Mutating a nanobody against a STAS/SEC14 domain-containing protein

The target, a STAS/SEC14 domain-containing protein from Alphaproteobacteria, had this sequence: MKHAGFEIEIDRDRDILTLRYVGTLTFDVAQRALETCFSDPAVTASTLVLLDTTSAHVHEIDVSWLRRYQAYKDARGYPPQLTALVVSRYEGNQLLGQLWAAMRAMKTPESAGVFTDEQAAIDWLLERRVTPMSATMSA

The binder, a nanobody, started as: QVQLQESGGGLVQPGGSLRLSCAASGSTSGILAYGWYRQPPGKQREWVATIYVFGGTEYADSVKGRFAISRDNAKNTVYLQMNDLKPEDTAVYYCNADTLYGESWGQGTQVTVSS

Folding the sequences together gives this model.
Amino acid sequence: MKHAGFEIEIDRDRDILTLRYVGTLTFDVAQRALETCFSDPAVTASTLVLLDTTSAHVHEIDVSWLRRYQAYKDARGYPPQLTALVVSRYEGNQLLGQLWAAMRAMKTPESAGVFTDEQAAIDWLLERRVTPMSATMSA
Amino acid sequence: QVQLQESGGGLVQPGGSLRLSCAASGSTSGILAYGWYRQPPGKQREWVATIYVFGGTEYADSVKGRFAISRDNAKNTVYLQMNDLKPEDTAVYYCNADTLYGESWGQGTQVTVSS
């Protein structure tokens, strides 16, 4: 489904949510994407997330932006999800990915991966879903 | 909470060097980035350099090639090596720590570059 600034697809067989940002990734766009994703009853804490910023302009994203984003998620009670971020090969985008992954590791260890290849990201998500520590503890 | 304490400022001649230190204490495991900022006399505070938790660095154009930010994780200390100092580098220099929950600032250290 196409929205202003992002696209969402849900693969119900594999339980993968694909979120693709397109154009300038402002906080308003990111907020609307979160609200759209979490309003869908198919999206849960166990949903695998493929997050694609390869077609997005992310120059405005820094520590302050990411902190605000995480605070918004916390305030809404949005659960952490195993997430693979696909970034473009440009150095600035890879730096942002490293920062994002470091932030995620401080809240939820091993819940995030950064990739420049979408298929590698998908493979990583599927491999880690098979042996998650939280799934074992929930049973 | 993170507490920051700057040191190493002083008076130096043009072309000289100084090394600023910023010792961090408290809840330092949550720091995503350290930064140096400066406030020249009568001007707004401006960004100088950043070092990220993963080691990457960034610099303002006005200090590239002259200043180097680094850190010692074992001591929770960030350094700013300032070389080839110029009168326009005169400012109060502030250390900043960016965390998942907010920013922390030091009280600043004065650097004066004067003949």
């Amino acid at each position: 489904m196409k929205h202003a600034g992002f696209e969402i697809e849900i693969d119900r067989d594999r339980d993968i949510l694909t979120l693709r940002y397109v154009g300038t990734l402002t906080f308003d766009v990111a907020q609307r994407a979160l609200e759209t994703c979490f309003s869908d009853p198919a999206v849960t804490a166990s949903t695998l997330v493929l997050l694609d910023t390869t077609s997005a302009h992310v120059h405005e994203i820094d520590v302050s932006w990411l902190r605000r984003y995480q605070a918004y998620k916390d305030a809404r009670g949005y659960p952490p999800q195993l997430t693979a971020l696909v970034v473009s090969r440009y150095e600035g985008n890879q730096l942002l990915g490293q920062l994002w992954a470091a932030m995620r590791a401080m809240k939820t260890p091993e819940s995030a991966g950064v990739f420049t290849d979408e298929q590698a990201a998908i493979d990583w998500l599927l491999e880690r879903r098979v042996t998650p520590m939280s799934a074992t503890m929930s049973a | 909470q993170v507490q920051l304490q700057e040191s190493g400022g002083g008076l130096v001649q043009p072309g000289g060097s100084l090394r600023l230190s910023c010792a961090a204490s408290g809840s330092t495991s949550g720091i995503l980035a350290y930064g140096w900022y400066r406030q020249p006399p009568g001007k707004q505070r401006e960004w100088v350099a950043t070092i990220y938790v993963f080691g990457g660095t960034e610099y303002a154009d006005s200090v590239k090639g002259r200043f180097a930010i680094s850190r010692d994780n074992a001591k929770n200390t960030v350094y700013l090596q300032m070389n080839d100092l110029k009168p326009e580098d005169t400012a109060v220099y502030y250390c900043n720590a960016d965390t998942l929950y907010g920013e922390s600032w030091g009280q600043g250290t004065q650097v004066t570059v004067s003949s």

The site was a largely helical surface, where the target's hydrophobic V63, L95, L99, A102, M103 and M106 lay near its positively charged R67. Numbering here runs sequentially along each chain rather than by an antibody scheme. Every structure and binding effect below was computed, not measured.

In the starting model, the binder's L32 in CDR1 packed against target V63, A102, M103 and M106. From CDR2, Y52, F54 and E58 met the patch around target L95 and L99. CDR3 supplied D98, T99 and L100, which between them reached target V63, R67, M103 and K107. Each variant was made from the best design so far, the parent sequence.

Together, V53I and D98F gave looser predicted binding than the parent sequence. The binder's V53 in CDR2 had only grazed target A102 and M106, while D98 had packed on target V63 and formed a salt bridge with R67. The variant could not be placed confidently. Phenylalanine cannot pair with arginine's charge as an acid does, a plausible cost, though either mutation could have been responsible.

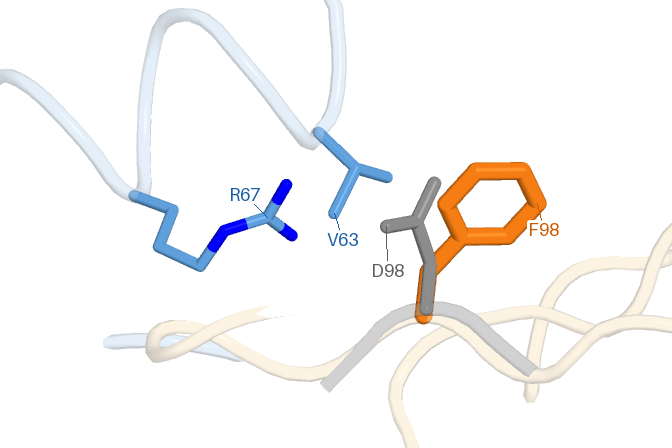
D98F near target V63 and R67, overlaid on the earlier design's pose, with the old side chain gray, the new one orange and target residues blue. Each close-up shows one of several predicted models, with close polar atoms joined by dashes; the discussion ignores those that don't recur across predictions.

Judged against the parent, the F54Y variant's predicted hold was weaker. The binder's F54 had rested on target L95, Q98 and L99, and no reliable pose emerged with tyrosine. The only addition was a hydroxyl, which may have been hard to accommodate on this mostly greasy patch.

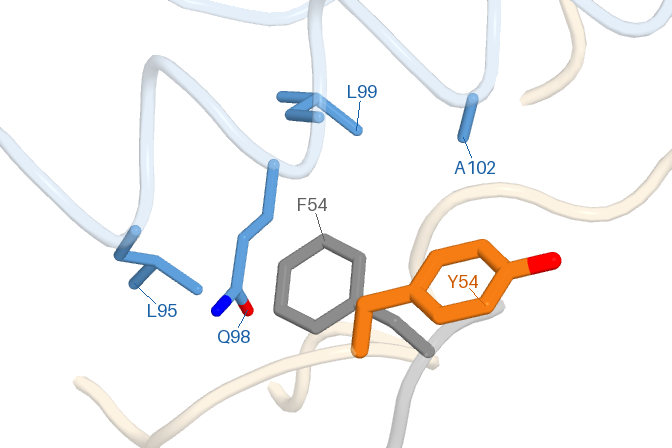
F54Y beside target L95, Q98, L99 and A102.

The variant carrying G30Q and Y52M was expected to bind worse. The binder's G30 in CDR1 had brushed target M106, and Y52 had packed on target L99. The new pose was uncertain. Trading a flat ring for flexible methionine may have loosened that packing, but the effect could not be separated from the glutamine's.

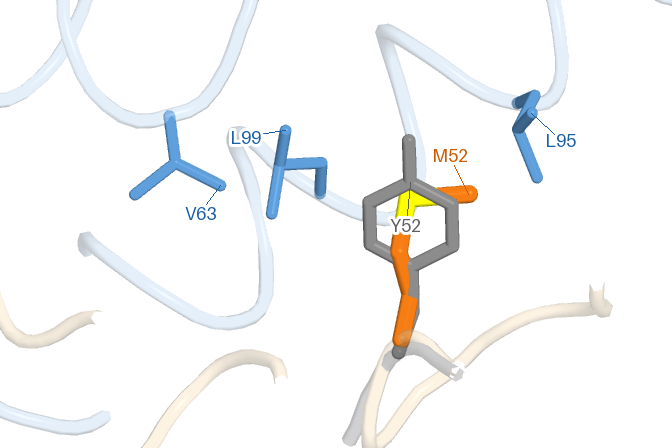
Y52M with target V63, L95 and L99, overlaid on the earlier design's pose.

T99Y weakened predicted binding relative to the parent. The binder's T99 had made a backbone hydrogen bond to target R67, and the variant had no dependable placement. Tyrosine has the same backbone atoms, so any harm was probably indirect, perhaps through the shape of CDR3.

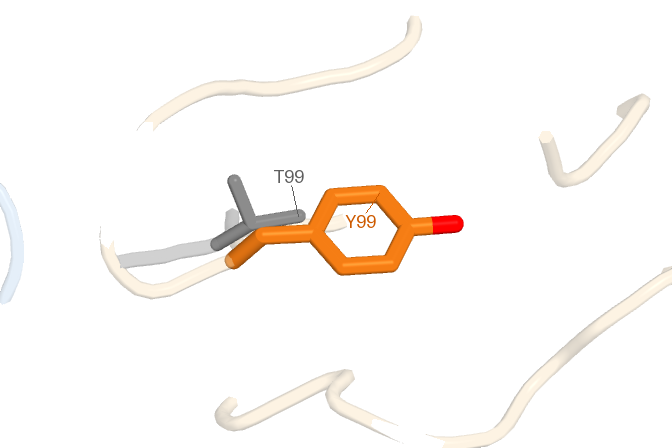
T99Y, with no target residue close enough to be drawn.

With G102P, the modelled grip on the target was looser. The binder's G102 in CDR3 had made only glancing contact with target R67, and the proline version did not settle into a clear pose. Proline restricts the backbone and removes its amide hydrogen, which might have disturbed the loop.

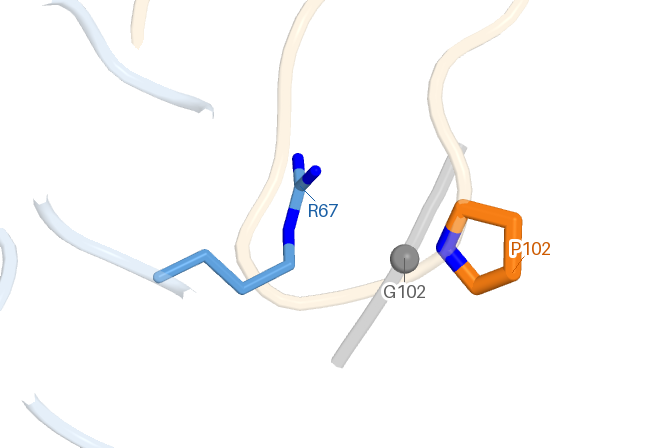
G102P near target R67.

The F54Q variant was predicted to bind less well than its parent. A flexible, polar amide replaced the ring that had covered target L95, Q98 and L99, and the binder's position became doubtful. Glutamine was probably a poor partner for the leucines.

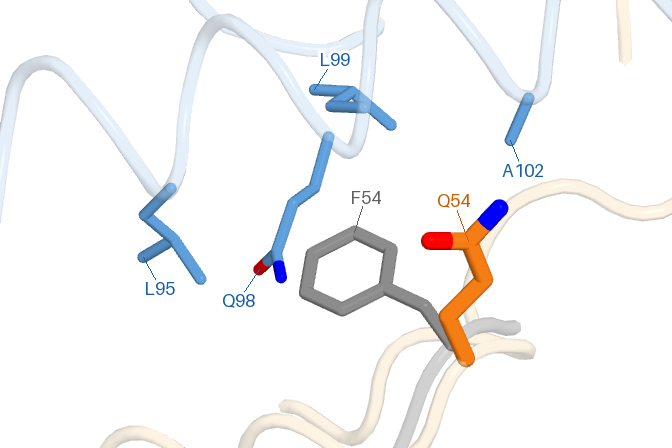
F54Q with target L95, Q98, L99 and A102, overlaid on the earlier design's pose.

Y101F also lowered the computed affinity. The binder's Y101 in CDR3 had scarcely reached target R67, yet removing its hydroxyl left no trustworthy pose. That faint contact did not explain the result.

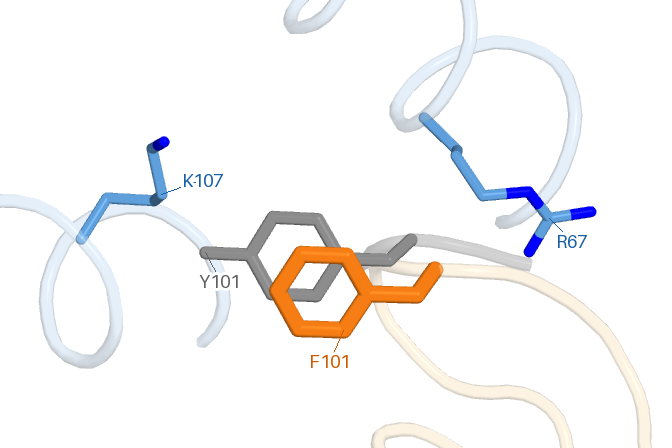
Y101F near target R67 and K107.

Next to the parent, the T99L variant had a weaker predicted hold. No convincing pose remained in which to look for the backbone bond to target R67. Since leucine and tyrosine both did worse, threonine's small, branched, polar side chain may have helped to shape CDR3.

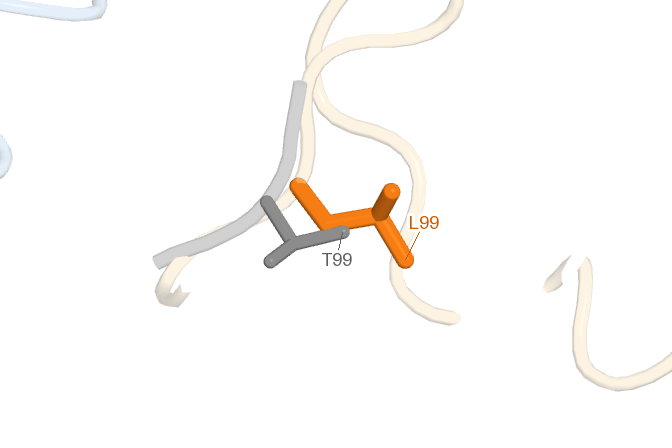
T99L, with no target residue near enough to be shown.

The V53P variant was expected to bind worse. Valine had sat at the edge of target A102 and M106, and the model with proline was inconclusive about where the binder lay. A backbone constraint here could have displaced the binder's neighboring Y52 and F54, both of which packed on the target.

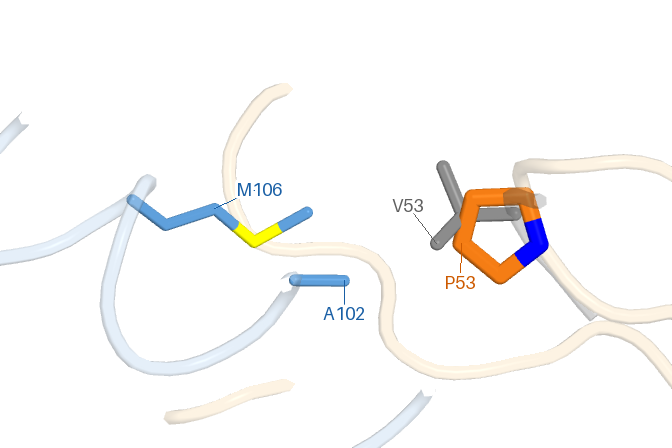
V53P with target A102 and M106, overlaid on the earlier design's pose.

Combining S29T and V53F reduced predicted binding. The binder's S29 in CDR1 and V53 had both lightly touched target M106, and the variant lacked a well-defined pose. A phenyl ring may have been too bulky at binder position 53, but it was never tested without the threonine.

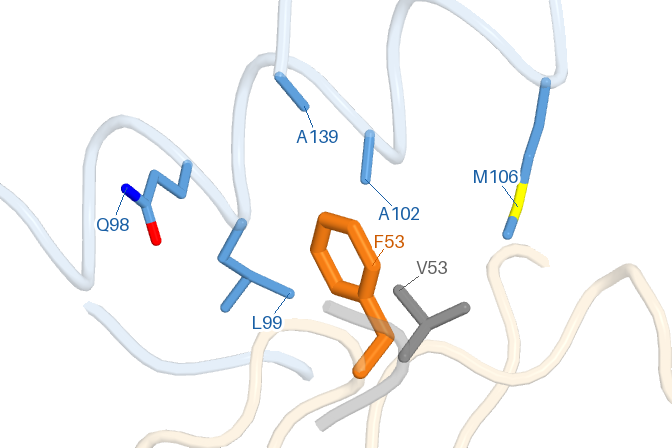
V53F among target Q98, L99, A102, M106 and A139.

Against the parent, D98R loosened the modelled hold. Aspartate had packed on target V63 and paired with R67, whereas the arginine version could not be positioned reliably. Putting a positive charge opposite another probably turned attraction into repulsion, consistent with a need for an acid here.

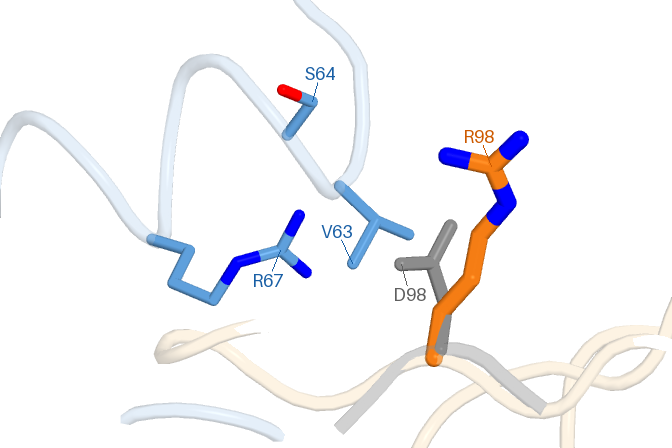
D98R with target V63, S64 and R67, overlaid on the earlier design's pose.

The variant with L100D and Y101E was predicted to bind more weakly. The binder's L100 had packed on target M103 and K107, with Y101 just touching target R67. Although acids might seem suited to the nearby lysine and arginine, no firm pose resulted. Losing the leucine's hydrophobic packing was one possible cause, but the mutations were not separated.

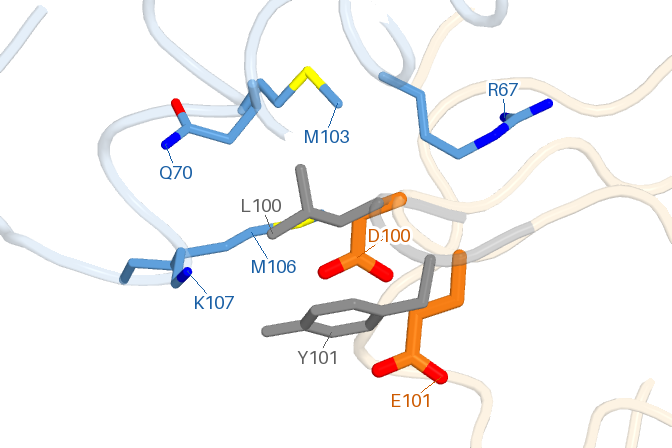
L100D and Y101E near target R67, Q70, M103, M106 and K107.

S29L and F54S together produced looser computed binding. The binder's S29 had been marginal to target M106, while F54 had covered target L95, Q98 and L99. The variant's placement was unresolved. Serine offers little surface for that patch, which fitted the other results at binder position 54, though the leucine may have contributed.

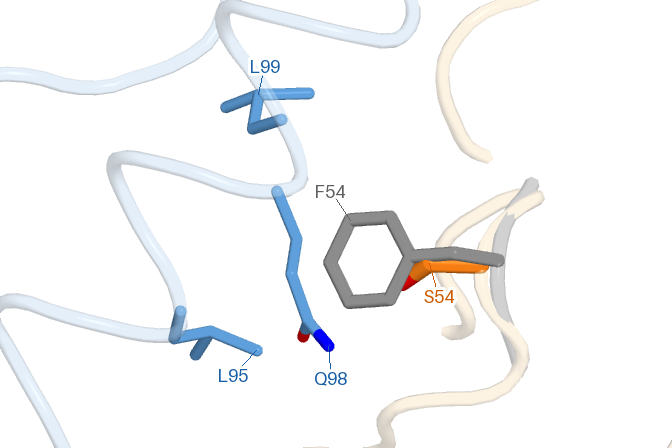
F54S with target L95, Q98 and L99, overlaid on the earlier design's pose.

The G102L variant's predicted grip was weaker than the parent's. Glycine had only skimmed target R67, and leucine left the pose in doubt. A hydrophobic side chain may have been unwelcome beside that charge, though the contacts gave little to go on.

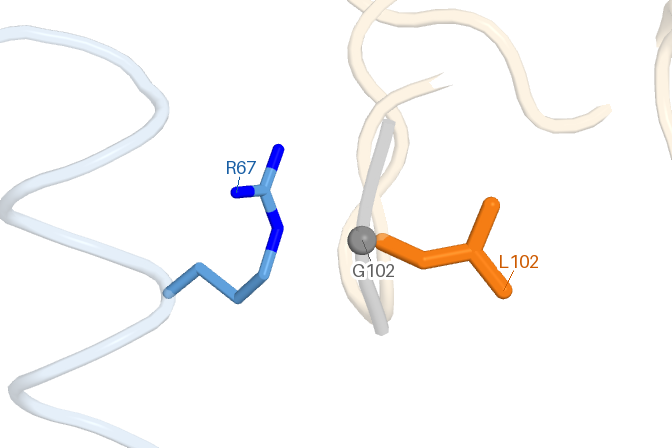
G102L near target R67.

The G30S variant was predicted to bind better, and it became the parent sequence. Serine brushed target M106 just as glycine had, so the contacts did not account for the gain. Serine allows fewer backbone conformations and might have steadied CDR1.

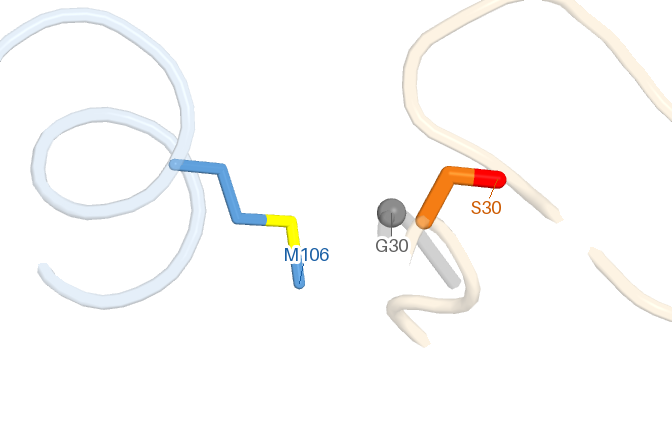
G30S beside target M106.

F54T gave weaker predicted binding than the new parent. The ring's packing on target L95, Q98 and L99 gave way to an uncertain pose. Threonine, like every replacement tried here, added a polar group, suggesting that this patch preferred a large, wholly nonpolar side chain.

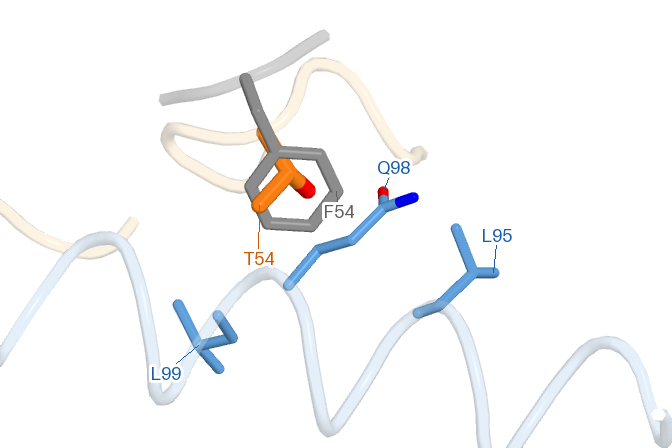
F54T beside target L95, Q98 and L99.

Judged against the parent, the E58K variant's predicted hold was firmer, and the mutation was kept alongside G30S. In this parent the binder's E58 in CDR2 made only slight contact with target L95, and lysine did the same. Reversing the charge may have suited the target's acidic D62, but no salt bridge to it appeared in this model.

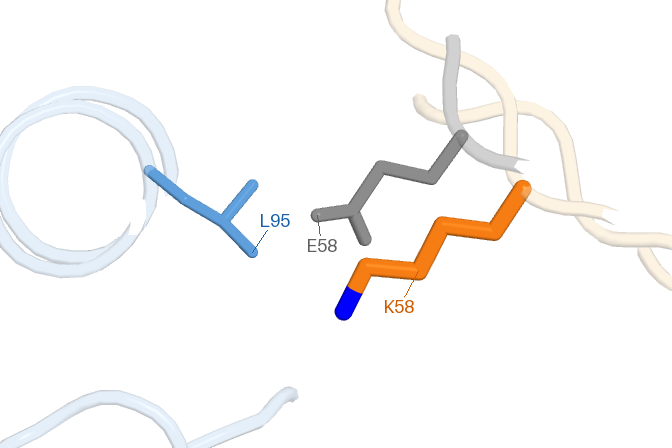
E58K beside target L95.

The variant with D98E and G102Q was expected to bind far better than its parent, and both mutations were kept. The binder's E98 retained the packing on target V63 and the salt bridge to R67, while Q102 grazed R67 as glycine had. The contacts changed elsewhere. Binder V53 now packed on target M106, binder L100 reached target L66, and binder K58 formed a salt bridge with target D62. Meanwhile, binder L32 lost target A102, and binder T99 lost its backbone bond to R67. Glutamate's extra length may have let the binder reseat while keeping its charge pair, but neither mutation could be credited alone.

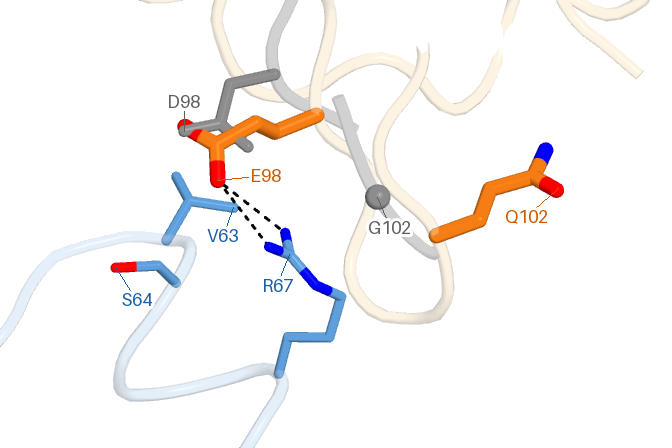
D98E and G102Q near target V63, S64 and R67.

The best design overall carried G30S, E58K, D98E and G102Q. It had a confidently modelled interface and was predicted to bind far better than the starting nanobody.

Its sequence was: QVQLQESGGGLVQPGGSLRLSCAASGSTSSILAYGWYRQPPGKQREWVATIYVFGGTKYADSVKGRFAISRDNAKNTVYLQMNDLKPEDTAVYYCNAETLYQESWGQGTQVTVSS

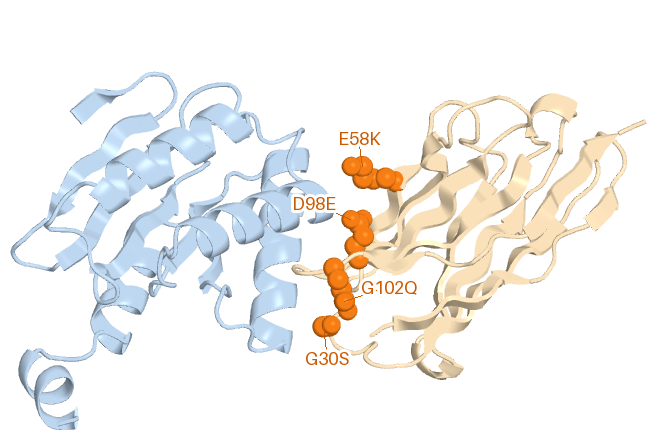
The whole final complex, with the target pale blue, the binder pale orange and side chains that differ from the start as orange spheres.

The predictions favored a hydrophobic center on the binder. L32 packed on target V63, M103 and M106, V53 on target M106, and L100 on target L66, Q70, M103 and E110, with the binder's Y101 also against Q70. The binder's Y52 packed on target D62, L95 and L99 and hydrogen-bonded to D62. Binder position 54 had the clearest preference, with phenylalanine on target L95, Q98 and L99 outperforming every alternative tried.

Around that center, the models favored complementary charges: the binder's E98 and E103 paired with target R67, and its K58 with target D62. Serine was preferred to glycine at binder position 30, while glutamine at 102 was supported only in combination with E98.

The binder changes to avoid, by these predictions, were polar groups at 54, a positive charge at 98, tyrosine or leucine at 99, loss of the hydroxyl at 101, proline at 53, and proline or leucine at 102. Larger side chains at 53 and acids at 100 and 101 also fared worse, though only as paired mutations. What this target appeared to want was nonpolar cover for its leucines and methionines, with acids facing R67 and a base facing D62.